# Substitutions in a minibinder against TsaE

The target is the bacterial tRNA threonylcarbamoyladenosine biosynthesis protein TsaE.

Target sequence: MKLIARSLDDTQLIAKEIASFIIQNQKFLVFYLEGNLGTGKTTLVRKILQNLGWNLPVKSPTFSILEEYNVGNLEIYHADLYRLNNPNDFEMLGFEPNFSKRGVLFIEWPQILRGFDKVTEVSISIQIQNKDRIFEFASEDKEFLSSINRINI

Starting minibinder: PSDEELMRMLEERAKDLEPEVRELVLRVARYLIERGKQFKAALFVEVAVIAQEKGMNEAAKVFLRRQLRKLEQ

Backbone model:
């Protein structure tokens, strides 16, 4: 499913709808974020977090490949695999999400494998065309696709 | 996917890794899959690929040897 965001307001509407889906969902959700540097993957995650109620600054000047956020009882992980820059970054790979509980994982730069049982998976591809951002959504979760289809842009 | 299907996909993903890195990460992945940790097995293979692209194979080997030690008890 494809949406064209022609402004930051359009991107905010997308982030708001994704946050609403996360709030209503009781499963573990994995969002795979694809696109070149500068296409807005991290910005989308930040806007989603803000809509979920995360109002604190994004953590840490350290170049971590994993960030954790807690919004109420919702555990949220944000992994950017391309931030691997020094040997100590490997230690962050010791994280152990409980995929049987409610939670969210955002992964930037996934190159592998989907179809893990126990989780709901969403793929989001962002490309820049001229000044617009082309969002492509893929999921076997029909409720997610219905939520995105309701976005009026 | 099944454990066997996942292992074949990880082998394909790792095919262009330096031979020692490839051996280490696929051994770690097999142990993780046997323990029901399919996601983590896939994550480690992907990180090994990224590490090679960034010239970090020696650090990846240190990390993977440590993981093998933990898994083998």
């Amino acid at each position: 499913m494809k949406l064209i965001a022609r402004s930051l307001d359009d991107t905010q509407l997308i982030a708001k709808e994704i946050a609403s889906f996360i709030i209503q969902n009781q499963k573990f959700l994995v969002f795979y974020l694809e696109g070149n540097l500068g296409t807005g993957k991290t910005t989308l995650v930040r806007k989603i977090l803000q809509n979920l109620g995360w109002n604190l600054p994004v953590k840490s000047p350290t170049f971590s490949i994993l960030e954790e956020y807690n919004v109420g009882n919702l555990e949220i992980y944000h992994a950017d695999l391309y931030r691997l820059n020094n040997p100590n970054d490997f230690e962050m790979l010791g994280f152990e999400p409980n995929f049987s509980k409610r939670g969210v994982l955002f992964i930037e730069w996934p190159q592998i494998l989907r179809g893990f049982d126990k989780v709901t998976e969403v793929s989001i591809s962002i490309q820049i065309q001229n000044k617009d951002r082309i969002f492509e959504f893929a999921s076997e979760d029909k409720e997610f696709l219905s939520s995105i289809n309701r976005i009026n842009i | 996917p099944s454990d066997e299907e996942l292992m074949r996909m990880l082998e394909e993903r790792a095919k262009d890794l330096e031979p020692e890195v490839r051996e280490l990460v696929l051994r770690v992945a097999r142990y993780l899959i046997e323990r029901g940790k399919q996601f983590k097995a896939a994550l480690f293979v992907e990180v090994a690929v990224i590490a090679q692209e960034k010239g970090m194979n020696e650090a990846a080997k240190v990390f993977l040897r440590r993981q093998l030690r933990k898994l083998e008890q």

All structures here are computer models, and the effects on binding are predicted from them rather than measured.

## L43R

L43R is strongly disfavored by the calculation. In the starting design, which serves as the reference, the binder's L43 extends from helix 3 against the target's L81, L93 and F95. The mutant has no reliable docking arrangement, probably because a charged side chain is costly to bury among these nonpolar residues.

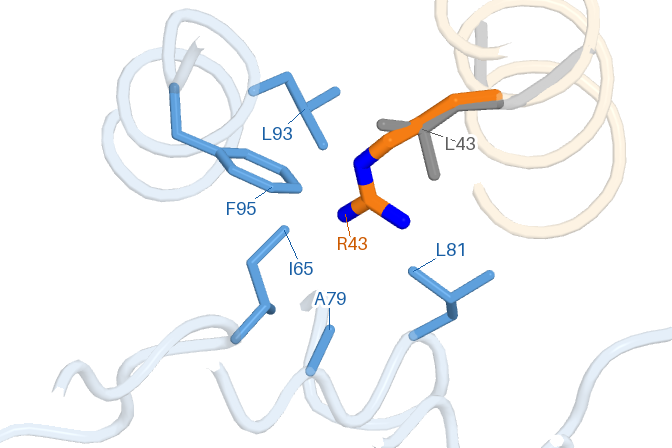
L43R overlaid on the reference pose near target L81, L93 and F95, with the old side chain gray, the new one orange and target residues blue. These views use one predicted model apiece and draw its polar contacts as dashes; the text counts only contacts that most of the models share.

## P1Y

P1Y is predicted to be harmless but brings no gain, so the reference stays. The binder's N-terminal proline rests against target G115, whereas tyrosine hydrogen-bonds to the backbone of target R114. Trading one peripheral contact for another seems to matter little.

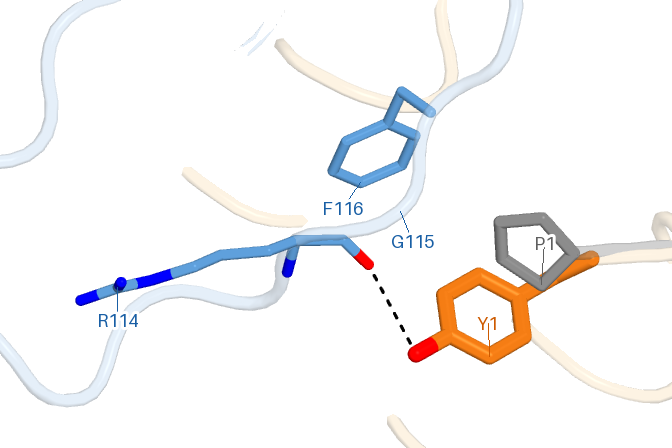
P1Y beside target R114, G115 and F116.

## L10V

The calculation is indifferent to L10V, and leucine is retained. In binder helix 1, L10 lies against target L113, which the shorter valine only grazes. The binder's A42 picks up a contact with that same leucine, perhaps compensating.

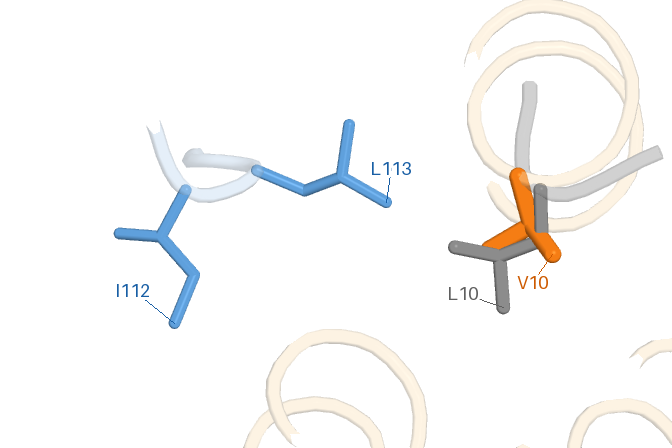
L10V near target I112 and L113.

## Q67R

Q67R is computed to be favorable and becomes the reference. Neither side chain at this helix 4 position holds a steady target contact, so direct interactions do not explain the gain. Elsewhere, the binder's K40 gains hydrogen bonds to the backbone of target L93 and F95, while its K54 exchanges a hydrogen bond with target N85 for packing against target L84.

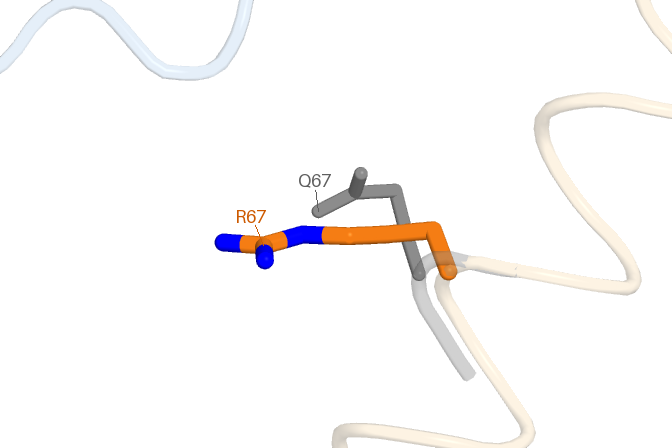
Q67R, with no target residue close enough to be drawn.

## L43F, V47T and A59V

Together, L43F, V47T and A59V are predicted to be harmful, and none is kept. Phenylalanine at binder position 43 keeps the leucine's partners, target L81, L93 and F95. T47 still meets target F90 and L93 but swaps L81 for L84, and the binder's V59 adds target F90 to the alanine's contact with P87. A hydroxyl in a nonpolar patch or crowding by the larger side chains could be responsible, but the effects cannot be separated.

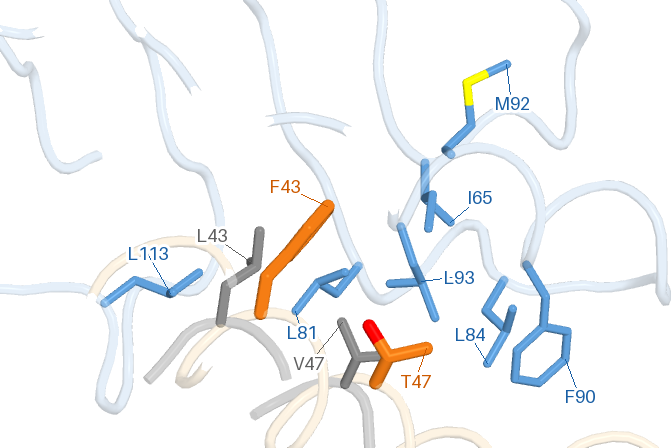
L43F and V47T among target L81, L84, F90 and L93.

## E46K, E53R and K54Y

The combination of E46K, E53R and K54Y is computed to be highly unfavorable and is dropped. In the reference, binder E46 lies against target Q111 and I112, and binder E53 just brushes target Y82. The binder's K54 packs against target Y82 and L84 and hydrogen-bonds to their backbone. With two charges reversed and that lysine removed, the model finds no convincing placement, and this mutant alone cannot show which change matters.

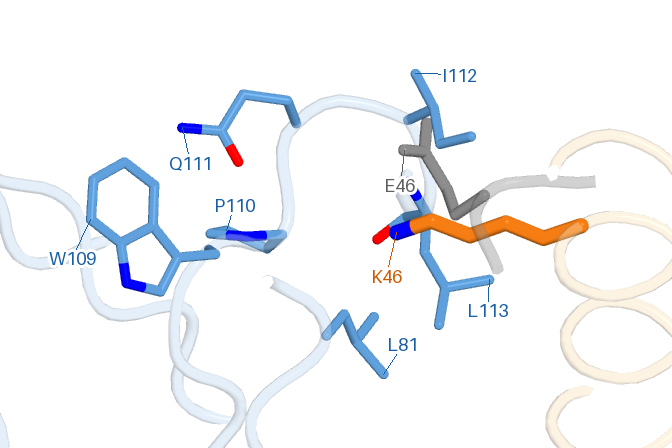
E46K near target W109, Q111 and I112.

## Q38E, K40R and M56F

Q38E, K40R and M56F are jointly disfavored, leaving the reference unchanged. The binder's E38 stays against target F116 and adds a salt bridge to target K118. Its R40 preserves the lysine's bonds to the target's L93 and F95 backbone and E96 side chain. At binder position 56, phenylalanine keeps target N85 and N86 but loses L84 and F90. That lost nonpolar packing may outweigh the new ion pair, though no substitution is isolated here.

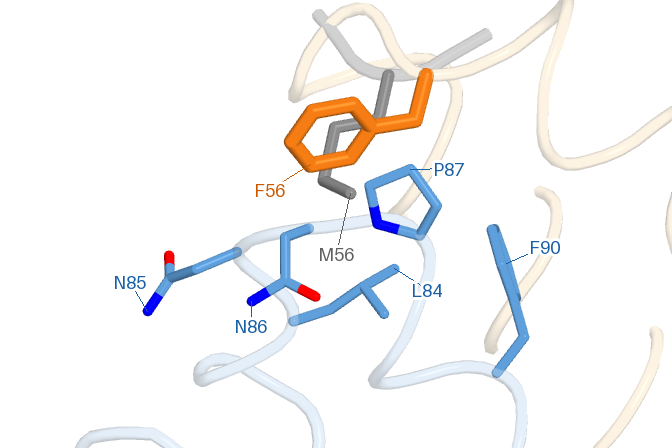
M56F beside target L84, N85, N86 and F90.

## E53A

E53A makes no appreciable difference to the prediction and is not adopted. The binder's glutamate has only a glancing contact with target Y82, and alanine has no persistent partner. This helix 3 side chain appears to contribute little.

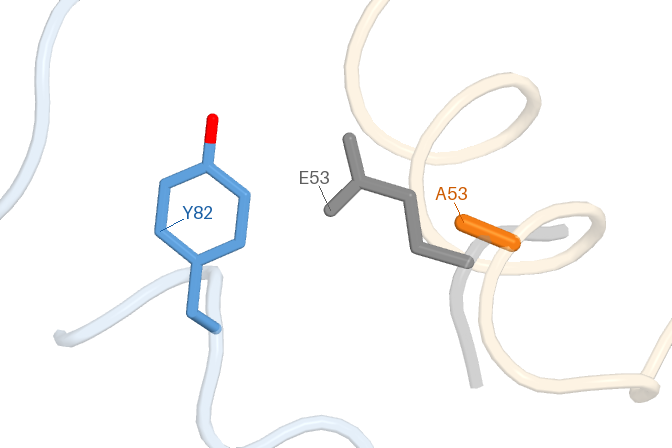
E53A next to target Y82.

## E46K

On its own, E46K is predicted to be very harmful, so glutamate stays. The binder's E46 sits against target Q111 and I112, and with lysine there the complex cannot be modelled with confidence. E46 has no salt bridge to the target to lose, which suggests that the site rejects a long, positive side chain. This substitution could by itself account for the result of its combination with E53R and K54Y.

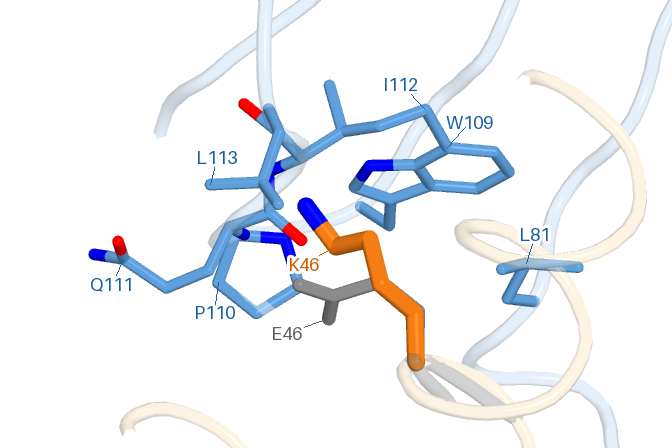
E46K overlaid on the reference pose near target L81, W109, Q111 and I112.

## M56F

M56F alone is computed to be unfavorable and is set aside. The binder's methionine, in helix 4, spans target L84, N85, N86 and F90. Here phenylalanine loses only N86, while binder L43 loses target F95. The ring gives up different contacts than it does alongside Q38E and K40R, but both mutants suggest that a flexible chain follows this target loop better.

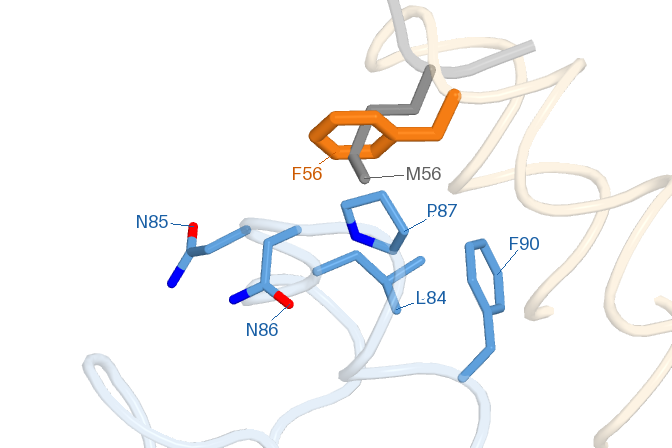
M56F against target L84, N85, N86, P87 and F90.

## A60Y

The calculation favors A60Y, which joins Q67R in the new reference. Alanine in binder helix 4 reaches only target F90, while tyrosine covers both F90 and L93. Burying more of this hydrophobic surface plausibly explains the gain. It comes even though binder K54 loses its packing against target Y82 and L84, and binder R66 loses a salt bridge to target E91.

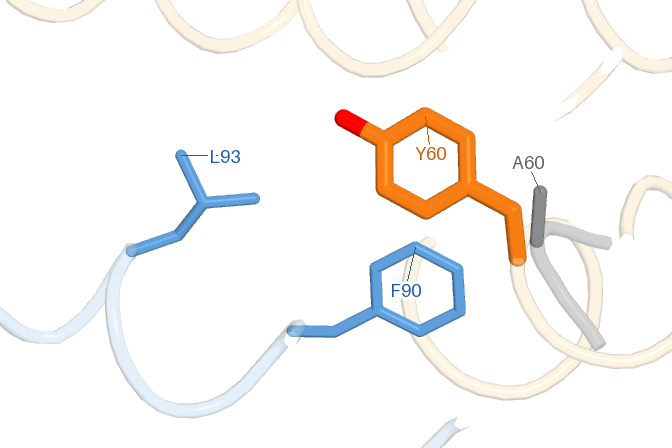
A60Y with target F90 and L93.

## F39R, I50A and Y60W

F39R, I50A and Y60W together are strongly disfavored and are discarded. In the reference, binder F39 nestles among target F99, L105, I107 and F116, binder I50 meets target L81, L84 and W109, and binder Y60 covers target F90 and L93. The mutant yields no trustworthy complex. A buried charge, a cavity and an oversized ring are all possible causes.

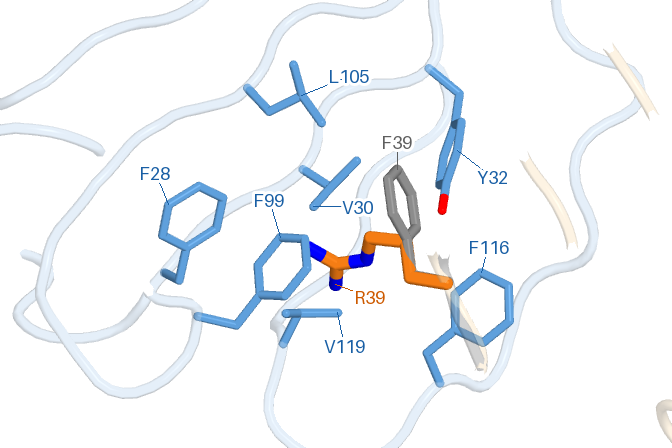
F39R overlaid on the reference pose near target F99, L105 and F116.

## E46F

E46F comes out neutral in the calculation, and the reference stands. The binder's E46 now hydrogen-bonds to target W109 and packs against W109, Q111 and I112. Phenylalanine gives up the hydrogen bond and lies against target W109 and L113, so nonpolar contact may make up the difference. Since a ring is tolerated, the trouble with E46K is more likely the arrival of lysine than the loss of glutamate.

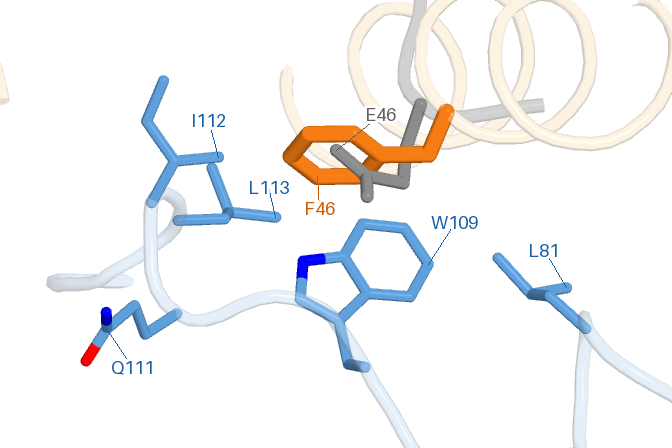
E46F near target W109, Q111, I112 and L113.

## F39L

F39L is predicted to be harmless, though not helpful, and is not carried forward. Leucine at binder position 39 keeps target F99 and F116 but no longer reaches L105 and I107. A smaller hydrophobic side chain seems sufficient for this pocket, perhaps aided by a restored salt bridge between binder R66 and target E91.

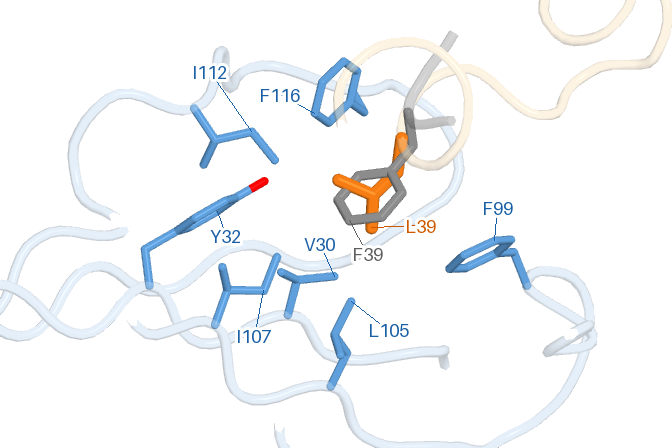
F39L among target F99, L105, I107 and F116.

## L6F, A42G and R67K

As a group, L6F, A42G and R67K are computed to be unfavorable and are left behind. The binder's L6 and A42 both rest on target F116, whereas F6 only skims target R114 and G42 only skims target L113. K67 loses the arginine's faint contact with target E96, and binder Q38 also leaves target F116. Uncovering that ring may be costly, and glycine may loosen helix 3, but no single cause is established.

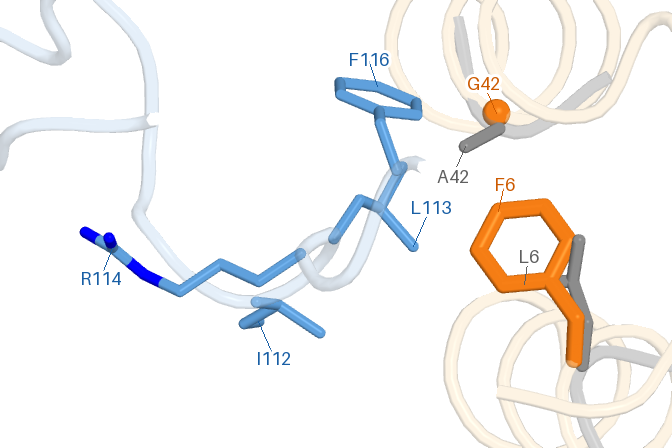
L6F and A42G near target L113, R114 and F116.

## F63L

The calculation weighs heavily against F63L, so phenylalanine remains. From binder helix 4, F63 presses on target F90 and L93, and with leucine no dependable binding mode emerges. Hydrophobicity alone appears insufficient: unlike position 39, this site seems to need the size or flat face of a ring.

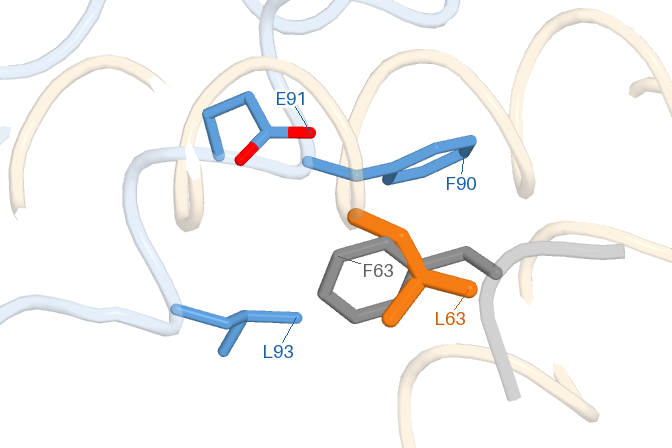
F63L overlaid on the reference pose beside target F90, E91 and L93.

## K40L

K40L leaves the prediction essentially unchanged and is not kept. The binder's lysine forms a salt bridge with target E96, packs against it and hydrogen-bonds to the backbone of target L93. Leucine retains only the packing. The polar bonds appear dispensable, perhaps because water competes for them.

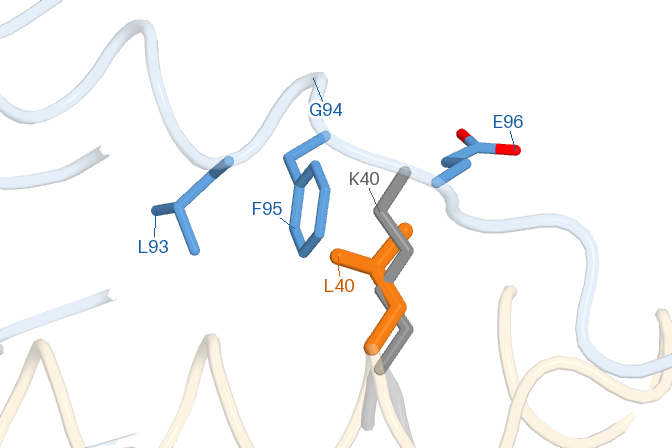
K40L near target L93, G94, F95 and E96.

## A51M

A51M is predicted to be severely harmful, and the reference is retained. Alanine in binder helix 3 touches target F90, and methionine reaches target L84 as well. However, binder M56 loses target F90 and binder E46 loses target Q111. The longer side chain probably crowds a snug site and displaces its neighbors.

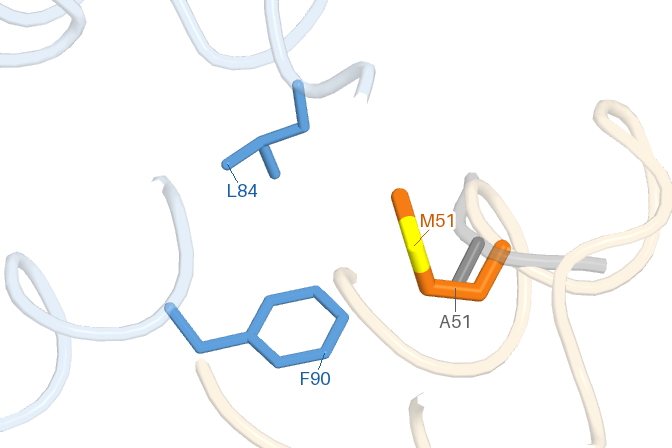
A51M with target L84 and F90.

## M9K, K40Q and F44Y

M9K, K40Q and F44Y together are favored by the calculation, and all are kept. The binder's M9 rests on target L113, while K9 hardly reaches target I112. Q40 packs against target E96 without the lysine's polar bonds, and Y44 keeps the phenylalanine's contact with target L93. Elsewhere, binder K37, E46 and K54 gain packing against target E96, L81 and L84, respectively, though E46 loses its hydrogen bond to target W109. These shifts offer no clear explanation, and no one substitution can take the credit.

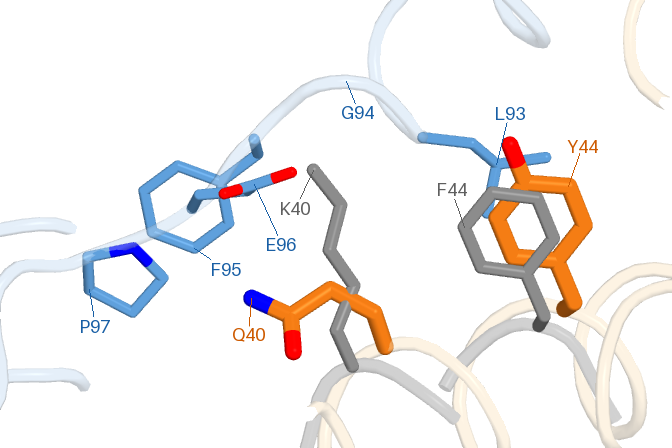
K40Q and F44Y near target L93, F95, E96 and P97.

## The resulting design

The best design carries M9K, K40Q, F44Y, A60Y and Q67R. It is predicted to bind far better than the starting design, with a confidently modelled interface in which binder R66 and R67 both form salt bridges to target E91.

Final sequence: PSDEELMRKLEERAKDLEPEVRELVLRVARYLIERGKQFQAALYVEVAVIAQEKGMNEAYKVFLRRRLRKLEQ

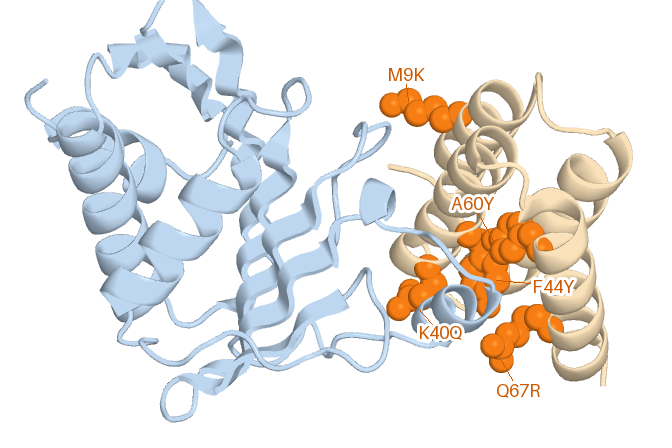
The final complex, with the target pale blue, the binder pale orange and side chains that differ from the start as orange spheres.

## What TsaE wants from a binder

The predictions favor close hydrophobic coverage of target L81, L84, F90 and L93 by binder helices 3 and 4. Leucine suits binder position 43, with V47 and I50 alongside it, although those two are never varied alone. The calculation prefers aromatic rings at 60 and 63, flexible methionine at 56 and small alanine at 51. At the pocket lined by target F99 and F116, binder position 39 accepts phenylalanine or leucine.

Around this core, arginine is favored over glutamine at binder position 67, and position 46 takes glutamate or phenylalanine. The binder's K54 bonds to the target backbone at Y82 and L84, but its contribution is not isolated. Binder positions 1, 10, 40 and 53 tolerate the single substitutions tried.

The predictions argue against arginine at binder position 43, lysine at 46, added bulk at 51, a rigid ring at 56 and loss of the ring at 63. They favor filling available nonpolar space without crowding neighboring side chains.